Mutating a minibinder against a Capnocytophaga immunity protein

The target is the Immunity protein 43 domain-containing protein from Capnocytophaga.

Target sequence, possibly a single domain: MNKIKIWIGTFEGTNEEFQSYFDEDNNCLFCKDINEEEYDPDFIGIIPLFDRVLDVEFLAKETPLGAKNRTLLVEKCKEMGIYQGNAVFFYSGDTRDIVEGEIFNQLVYVGQYDFNKEPIKIEEITRGNIIVSYKGNYYKILGEGLLLSAKNIYSYVIYRNSIDNTLSYIEQEEILQAIIDYFSKQGQKIIVE

Starting minibinder: MRRRNFTESFIVLREEDNQLYLYEYIPSKGGRYKVTIYRYDSRLNEFVLDREKYLGRKFLFRI

Computed backbone of the complex, before any changes:
Amino acid sequence: MNKIKIWIGTFEGTNEEFQSYFDEDNNCLFCKDINEEEYDPDFIGIIPLFDRVLDVEFLAKETPLGAKNRTLLVEKCKEMGIYQGNAVFFYSGDTRDIVEGEIFNQLVYVGQYDFNKEPIKIEEITRGNIIVSYKGNYYKILGEGLLLSAKNIYSYVIYRNSIDNTLSYIEQEEILQAIIDYFSKQGQKIIVE
Amino acid sequence: MRRRNFTESFIVLREEDNQLYLYEYIPSKGGRYKVTIYRYDSRLNEFVLDREKYLGRKFLFRI
């Protein structure tokens, strides 16, 4: 299930105090609030931004929601009278039914949202390869890092025949395009061989 | 393949809104990664601390 529950608002306290709410080894308070013996730490996100108070639009960017669903989150927050905050947390594991407006760790529950389907993500770039994730799998694509200079905007060579050939041609092209886009956003180009 | 298991620390360089960022992923207690994000400050010619996140494995690369 690609849905997450989101809490957002203003926490008064230290980061250590904020984090202790989620500590399973020390009286797991989050577990109690969701009415479970334990929570799945793979499915938690904890965003402490305590040195500043931010508009909810900026807080929403710290969630894994895509642009459409971030807009829905922001609209919901404003409907509930929440325009600013300094913290967010989100969870996609099992919980009891939670009512919008309930307070967990001083933050307001603002509902449940769809997040990302099957994204292609650049996980790691080294001198000789790029690791991408796609549909729950990791793919190693061979390449070569190039020296950057004031005159050279090409930063990497990708060996396209190294892309896992059990993927369809369309899937291979989507992975290649995601890599091209990653470098392009940084003002850089790649060479495809 | 480098790794399919992300129990080790790693670093990713990213550009967001014409700003250069360095994301450092370090395994932390409770099964989460501590994600430390540094912003490049061109006046200092160095990366400075910007923010921190604590993310479960399912969210490491969705932000």
């Amino acid at each position: 299930m690609n849905k997450i529950k989101i809490w957002i608002g203003t926490f008064e306290g230290t980061n250590e105090e904020f984090q202790s709410y989620f500590d399973e080894d020390n009286n797991c308070l989050f577990c109690k609030d969701i009415n479970e013996e334990e929570y799945d730490p793979d499915f938690i996100g904890i965003i402490p931004l305590f040195d500043r108070v931010l508009d909810v639009e900026f807080l929403a960017k710290e969630t894994p929601l895509g642009a459409k669903n971030r807009t829905l989150l922001v609209e919901k927050c404003k409907e509930m009278g929440i325009y600013q905050g300094n913290a967010v947390f989100f969870y996609s594991g099992d919980t009891r039914d939670i009512v919008e407006g309930e307070i967990f760790n001083q933050l307001v529950y603002v509902g449940q949202y769809d997040f990302n389907k099957e994204p292609i993500k650049i996980e790691e770039i080294t001198r000789g390869n790029i690791i991408v994730s796609y549909k729950g799998n990791y793919y190693k694509i061979l390449g070569e890092g190039l020296l950057l200079s004031a005159k050279n905007i090409y930063s990497y060579v990708i060996y396209r025949n190294s892309i896992d050939n059990t993927l369809s041609y369309i899937e291979q092209e989507e992975i290649l395009q995601a890599i091209i886009d990653y470098f392009s956003k940084q003002g850089q180009k790649i060479i495809v061989e | 393949m480098r790794r399919r298991n992300f129990t080790e620390s790693f670093i990713v360089l990213r550009e967001e809104d014409n700003q250069l960022y360095l994301y450092e992923y370090i395994p932390s207690k409770g099964g989460r990664y501590k994600v430390t994000i540094y912003r490049y400050d061109s006046r200092l010619n160095e990366f400075v601390l910007d923010r921190e996140k604590y993310l479960g494995r399912k969210f490491l690369f969705r932000i």

All structures and binding effects here come from computation rather than measurement.

Step 1 is Arg32Trp+Gly56Met. Binder Arg32, on strand 3, hydrogen-bonds to target Tyr39 and rests against Ile44 and Ile46, while binder Gly56, in a loop, pairs backbones with target Ile44. With these mutations, binding is expected to fall far below that of the starting design, which remains the incumbent. No reliable pose emerges. Either bulky side chain could be crowding the stretch around target Ile44.

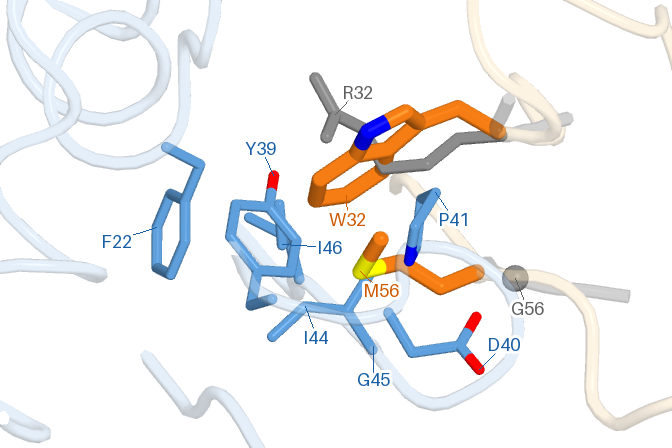
Arg32Trp+Gly56Met laid onto the earlier pose, with old side chains gray, new ones orange and target residues, including Tyr39, Ile44 and Ile46, blue. Each close-up shows one of several predicted models, with close polar atoms joined by dashes; the text follows the consensus of the predictions, so the two can differ.

Step 2 is Leu55Ile+Lys58His. Binder Leu55, on strand 4, grazes target Ile44 through Ile47 and Phe90. Binder Lys58, in the helix, pairs backbones with target Asp42 and leans on it and Phe43. In the prediction, this pair seems not to matter for binding, so the incumbent stays. The pose shifts, but Ile55 makes the same light contacts and His58 keeps the backbone bond, which probably explains the tolerance.

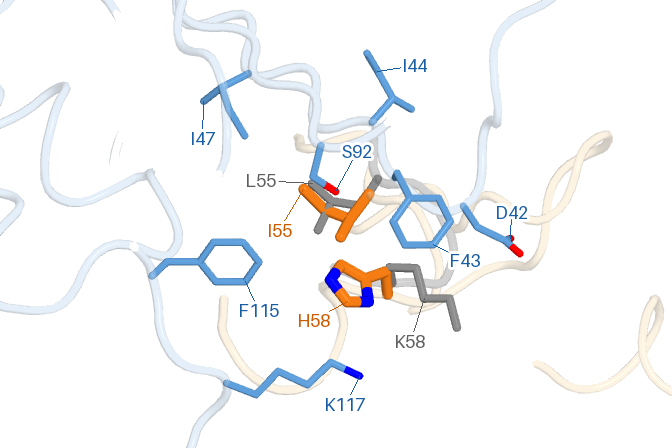
Leu55Ile+Lys58His with target Asp42, Phe43, Ile44 and Ile47.

Step 3 is Gly31Lys+Leu60Pro. Binder Gly31, on strand 3, brushes target Pro41 and Asp42, and the helix's Leu60 has no lasting contact. Judged against the incumbent, the modelled hold is neither firmer nor looser, and neither mutation is kept. In a shifted pose, Lys31 meets target Pro41 while binder Arg32 leaves target Ile44, perhaps an even trade.

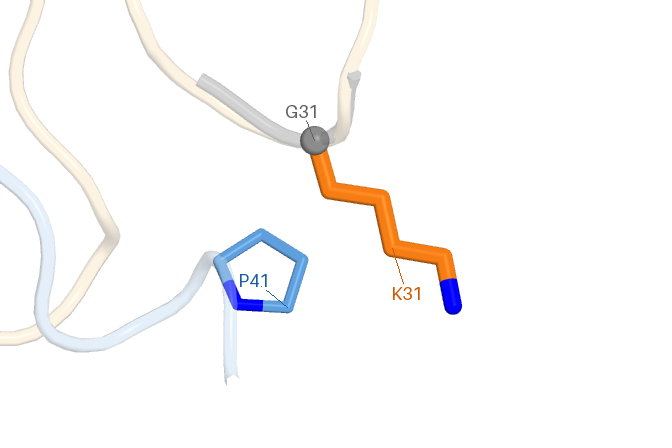
Gly31Lys beside target Pro41, with the old binder laid onto the new pose.

Step 4 is Asp50Phe+Leu55Gln, both on strand 4. Asp50 has a backbone hydrogen bond to target Arg52, and Leu55 skims target Ile47 and Phe90. Binding is expected to decrease, so the incumbent stands. The variant cannot be placed with confidence. A polar amide may suit those greasy neighbours poorly, though Asp50Phe could also be responsible.

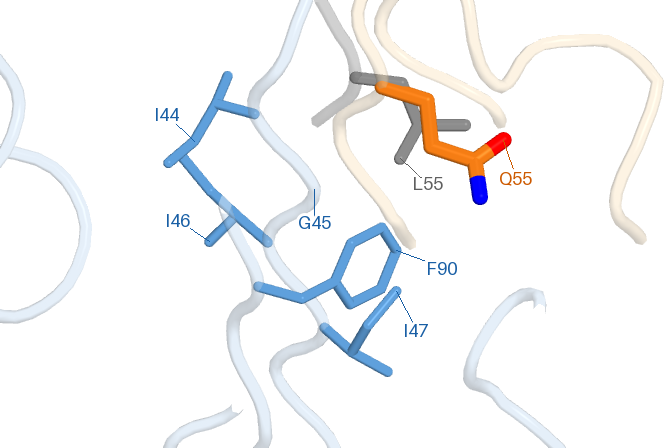
Leu55Gln with target Ile44 through Ile47 and Phe90.

Step 5, Leu55Arg+Lys58Arg, replaces the same leucine and the lysine lying against target Asp42 and Phe43. The pair seems to hurt predicted binding badly and is discarded. There is no dependable pose to inspect, but a charge in the hydrophobic surroundings of position 55 is a likelier cause than the conservative swap at 58.

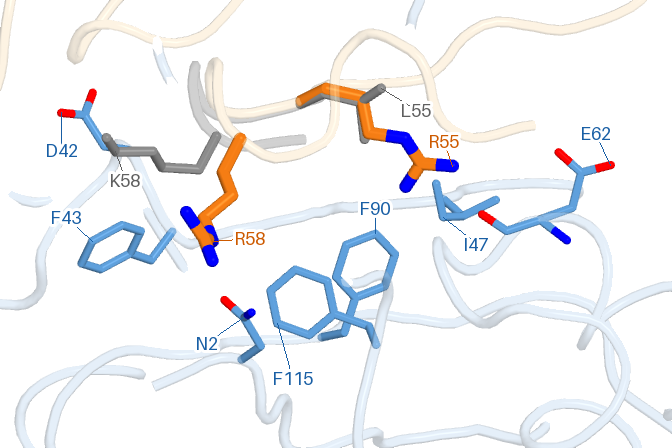
Leu55Arg+Lys58Arg laid onto the earlier pose, with target Asp42, Phe43, Ile47 and Phe90.

Step 6 is Gly31Tyr+Gly56Tyr. Gly31 sits lightly by target Pro41 and Asp42, and Gly56 bonds to the backbone of target Ile44. The computed hold is far looser than the incumbent's, and both mutations are dropped. Again no clear pose forms. As in step 1, a large residue replaces Gly56, suggesting that this loop needs glycine's small size or backbone freedom.

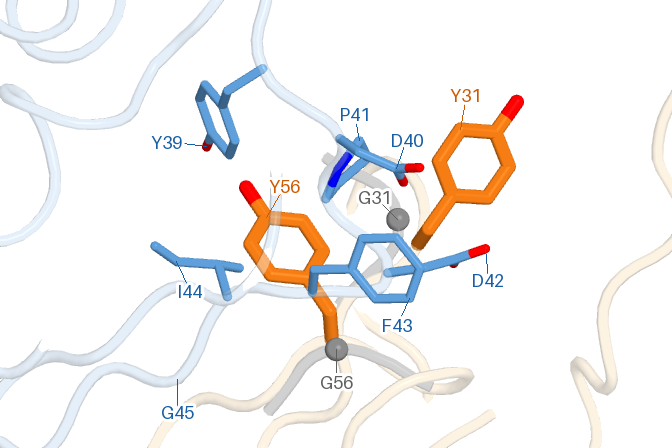
Gly31Tyr+Gly56Tyr laid onto the earlier pose, with target Tyr39 through Gly45.

Step 7 is Phe59Met+Arg62Met, both in the helix. Phe59 sits in a hydrophobic patch of target Ile4, Phe43, Ile44, Pro64, Phe90 and Phe115, and Arg62 touches that same Phe115. Binding is expected to increase, making this variant the incumbent. The pose moves, with Met59 against target Ile4, Phe43 and Phe90, and Met62 against target Pro64, Phe115 and Lys117. Flexible, uncharged side chains plausibly let the helix settle onto the patch, though neither mutation can be credited alone.

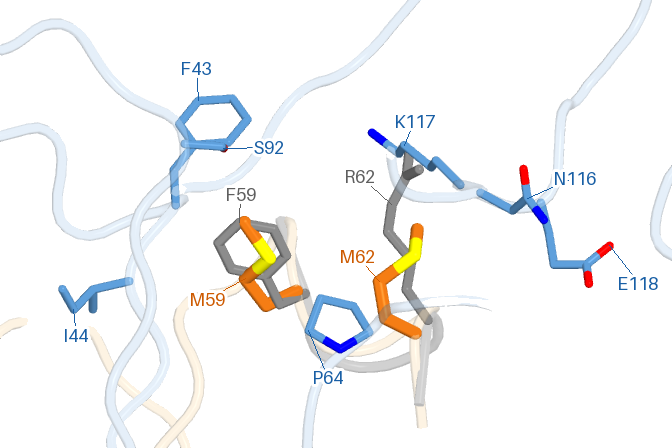
Phe59Met+Arg62Met with target Phe43, Pro64 and Lys117, the old binder laid onto the new pose.

Step 8 is Lys53Gln+Leu55Ser+Arg57Ala. Lys53, on strand 4, lies against target Ile47 and salt-bridges to target Glu62. Leu55 borders target Phe90, and the helix's Arg57 salt-bridges to target Asp42. The trio seems very damaging to predicted binding and is rejected. No trustworthy pose results, and removing charge pairing along with a hydrophobic side chain may simply cost too much.

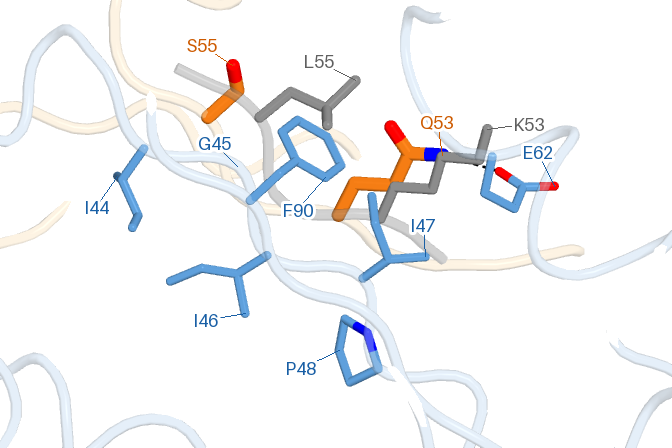
Lys53Gln+Leu55Ser with target Ile47, Glu62 and Phe90.

Step 9 is Tyr38Phe+Lys58Glu. Tyr38, on strand 3, has no regular target partner, while Lys58 contacts target Asp42 and Phe43. The modelled hold matches that of the incumbent, which stays. Glu58 preserves the backbone bond and packing, and its new salt bridge to target Lys117 may be offset by repulsion from target Asp42.

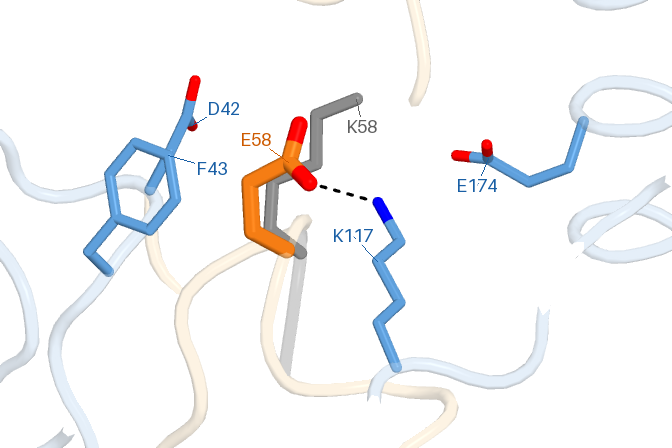
Lys58Glu with target Asp42, Phe43, Lys117 and Glu174.

Step 10 is Met1Glu+Met59Glu. Met1, at the binder's N-terminus, makes no stable contact, whereas Met59 nestles against target Ile4, Phe43 and Phe90. Binding is expected to drop sharply, so the incumbent is unchanged. Glu1 stays unengaged, and Glu59 hydrogen-bonds to target Ser92 but loses Ile4. The likely problem is a carboxylate in a hydrophobic patch, where a hydrogen bond hardly repays the loss of surrounding water.

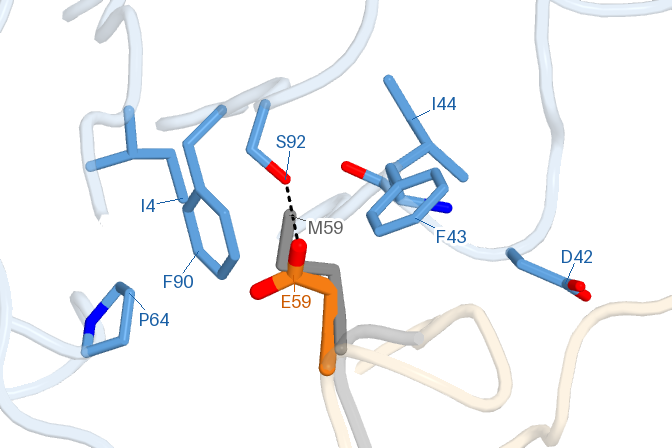
Met59Glu with target Ile4, Phe43, Phe90 and Ser92.

Step 11 is Leu55Phe+Lys58Asn. Leu55 only grazes target Ile44, Gly45, Ile47 and Phe90, and Lys58 rests on target Asp42 and Phe43. These mutations seem to hurt computed binding and are left behind. Asn58 keeps the old contacts and Phe55 presses on target Gly45 and Phe90, but the pose shifts and binder Lys53 comes off target Ile47. The ring may gain its packing by displacing the strand.

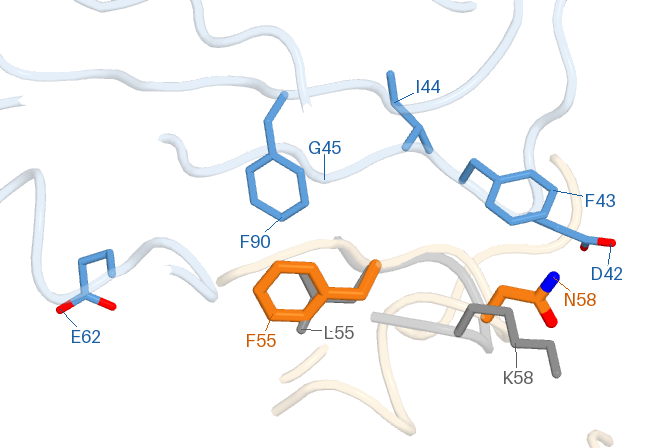
Leu55Phe+Lys58Asn with target Asp42, Phe43, Gly45 and Phe90, the old binder laid onto the new pose.

Step 12 is Val12Glu+Lys53Ile+Lys58Glu. Val12, on strand 1, has no persistent contact, Lys53 engages target Ile47 and Glu62, and Lys58 meets target Asp42 and Phe43. The predicted hold is firmer, and all three mutations enter the incumbent. Glu12 hydrogen-bonds to target Ser168 and the backbone of Ile170. Binder Glu8 and Phe10 now reach target Tyr169, and binder Tyr25 reaches target Ile170. Ile53 keeps target Ile47 without the salt bridge, and Glu58 retains its backbone bond. Given step 9, the gain more probably involves position 12 or 53, though neither is tested alone.

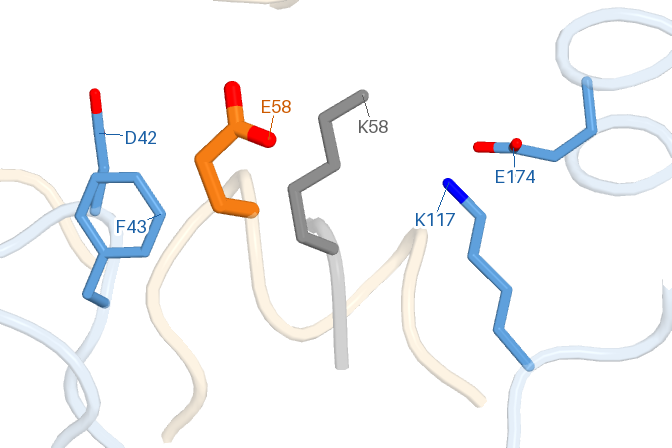
Lys58Glu among target Asp42, Phe43, Lys117 and Glu174.

Step 13 is Arg3Met+Ile53Val. Arg3, in the N-terminal loop, pairs with target Glu174 but lies near the like-charged target Lys117, and Ile53 touches target Ile47. Binding is expected to stay level, so the incumbent continues. Met3 disengages, Val53 still reaches Ile47, and contacts elsewhere come and go. A smaller branched hydrophobe apparently suffices at 53.

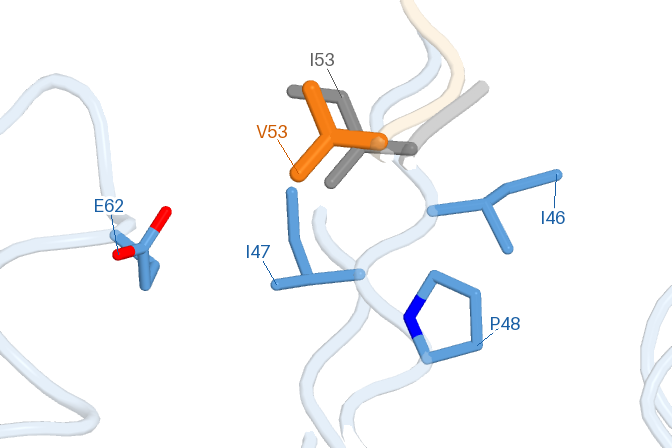
Ile53Val with target Ile46, Ile47, Pro48 and Glu62.

Step 14 is Phe6Leu+Met59Phe. The loop residue Phe6 leans on target Tyr169, and Met59 on target Ile4, Phe43 and Phe90. The pair seems to make little difference to predicted binding and is not adopted. Leu6 touches target Tyr169 and Glu173, and Phe59 regains its broader original contacts. Position 59 therefore appears to accept either hydrophobe.

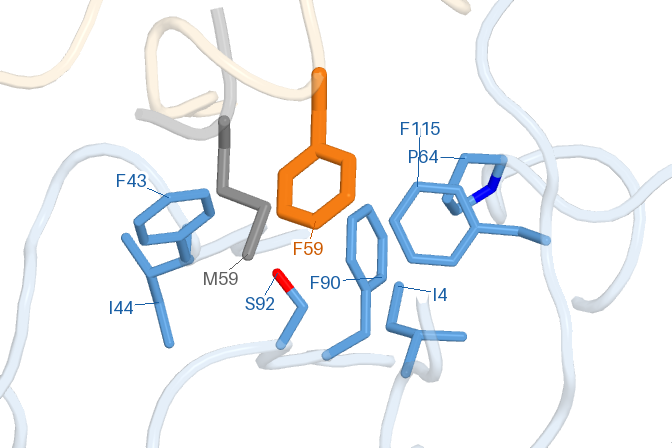
Met59Phe with target Ile4, Phe43, Pro64, Phe90 and Phe115.

Step 15 is Glu8Leu+Gly56Ser+Arg57Tyr. Glu8, in a loop, hydrogen-bonds to target Tyr169, Gly56 pairs with target Ile44, and Arg57 salt-bridges to target Asp42. The modelled hold is much looser, and the incumbent remains. Leu8 and Tyr57 lose touch with the target. Ser56 adds hydrogen bonds to the target backbone, yet binder Glu58 loses its backbone bond to target Asp42. Even a small side chain may distort this loop, although the other losses could contribute.

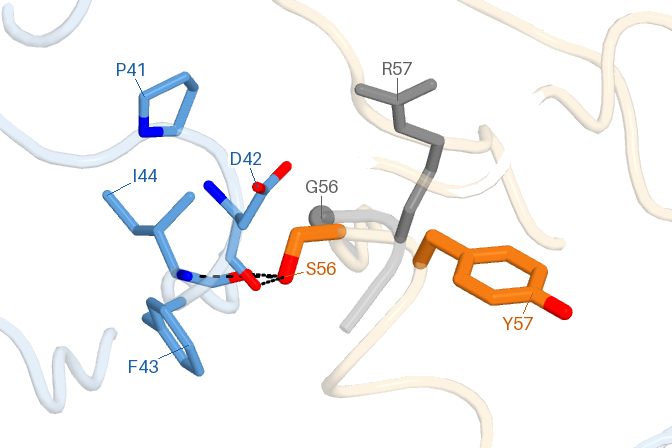
Gly56Ser+Arg57Tyr with target Pro41 through Ile44.

Step 16 is Arg4Lys+Glu8Asp. Arg4, in the N-terminal loop, pairs with target Glu173 near the like-charged target Arg160, and Glu8 bonds to target Tyr169. Binding is expected to remain about equal, so nothing is carried forward. Lys4 merely brushes target Gln177 and Asp8 has no firm contact. New salt bridges, from binder Arg3 and Arg57 to target Asp181 and Glu174 respectively, may compensate.

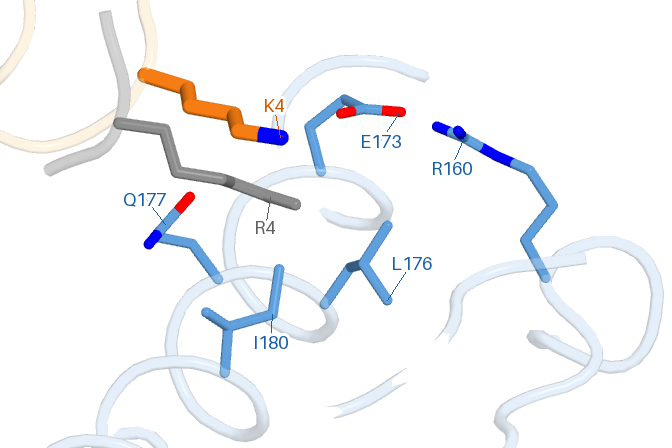
Arg4Lys with target Arg160, Glu173 and Gln177.

Step 17 is Phe10His+Arg32Lys. Phe10, on strand 1, covers target Tyr169 and Ile170, while Arg32 bonds to target Tyr39 and lies across Ile44 and Ile46. The pair seems to help predicted binding and joins the incumbent. Lys32 keeps the same partners, and His10 retains only Tyr169. Binder Met1, Phe6 and Glu12 gain packing against target Ser184, Ile170 and Tyr169 respectively, while binder Glu8 loses its hydrogen bond and binder Arg57 its salt bridge to target Asp42. These mixed changes do not clearly explain the gain.

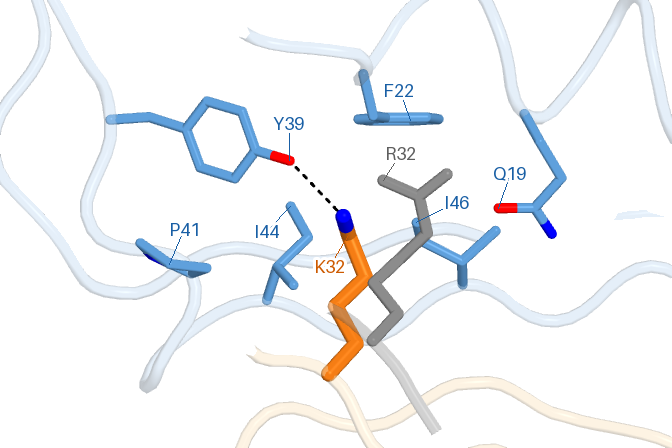
Arg32Lys with target Tyr39, Ile44 and Ile46.

Step 18 is Tyr40Trp+Glu52Val. Tyr40, on strand 3, has no consistent contact, and Glu52, on strand 4, just grazes target Pro48. The computed hold is no firmer or looser, and the incumbent is retained. Trp40 and Val52 are just as peripheral, which is probably why so little changes.

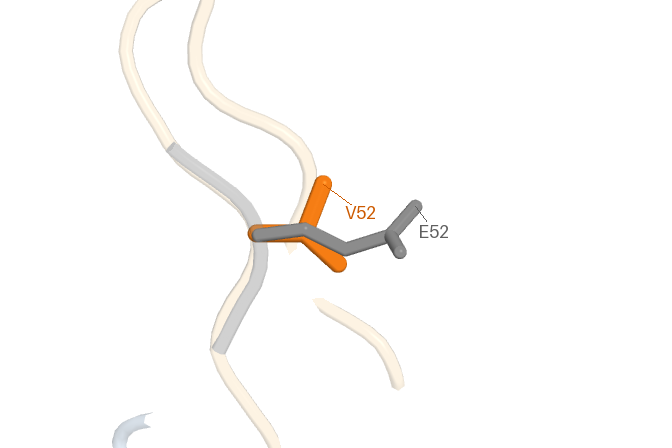
Glu52Val, with no target residue close enough to draw.

The best design overall is the incumbent from step 17, which is predicted to bind far better than the start. It carries Phe10His+Val12Glu+Arg32Lys+Lys53Ile+Lys58Glu+Phe59Met+Arg62Met.

Final sequence: MRRRNFTESHIELREEDNQLYLYEYIPSKGGKYKVTIYRYDSRLNEFVLDREIYLGREMLFMI

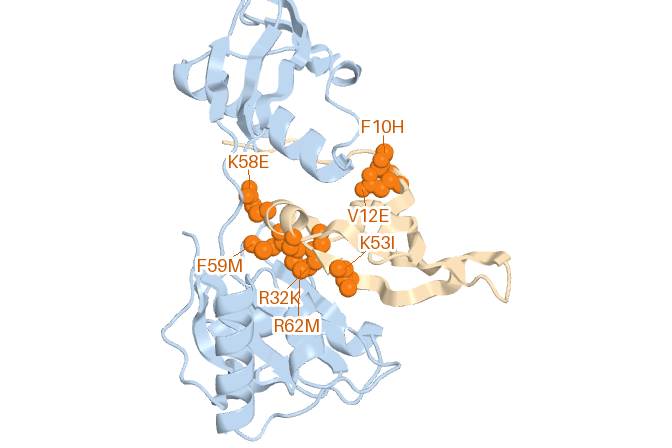
The whole final complex, with the target pale blue, the binder pale orange and side chains that differ from the start as orange spheres.

For this target, the predictions favor backbone pairing supported by hydrophobic packing. Binder Tyr54 pairs with target Ile46, binder Gly56 with target Ile44, and binder positions 57 and 58 with target Asp42. Alongside, they favor Ile or Val at binder position 53 against target Ile47, Leu or Ile at 55, and Met or Phe at 59 against target Ile4, Phe43 and Phe90. Binder Met62 extends that packing to target Pro64, while binder position 58 tolerates Lys, His or Glu.

Around this core, the favored design places binder Lys32 against target Tyr39, Ile44 and Ile46, and binder Phe6, His10, Glu12 and Tyr25 around target Tyr169 and Ile170. Individual salt bridges look replaceable. Since every step combines mutations, the warnings are inferences, but the predictions argue against a charge at binder position 59, a polar, charged or aromatic residue at 55, and replacing Gly56.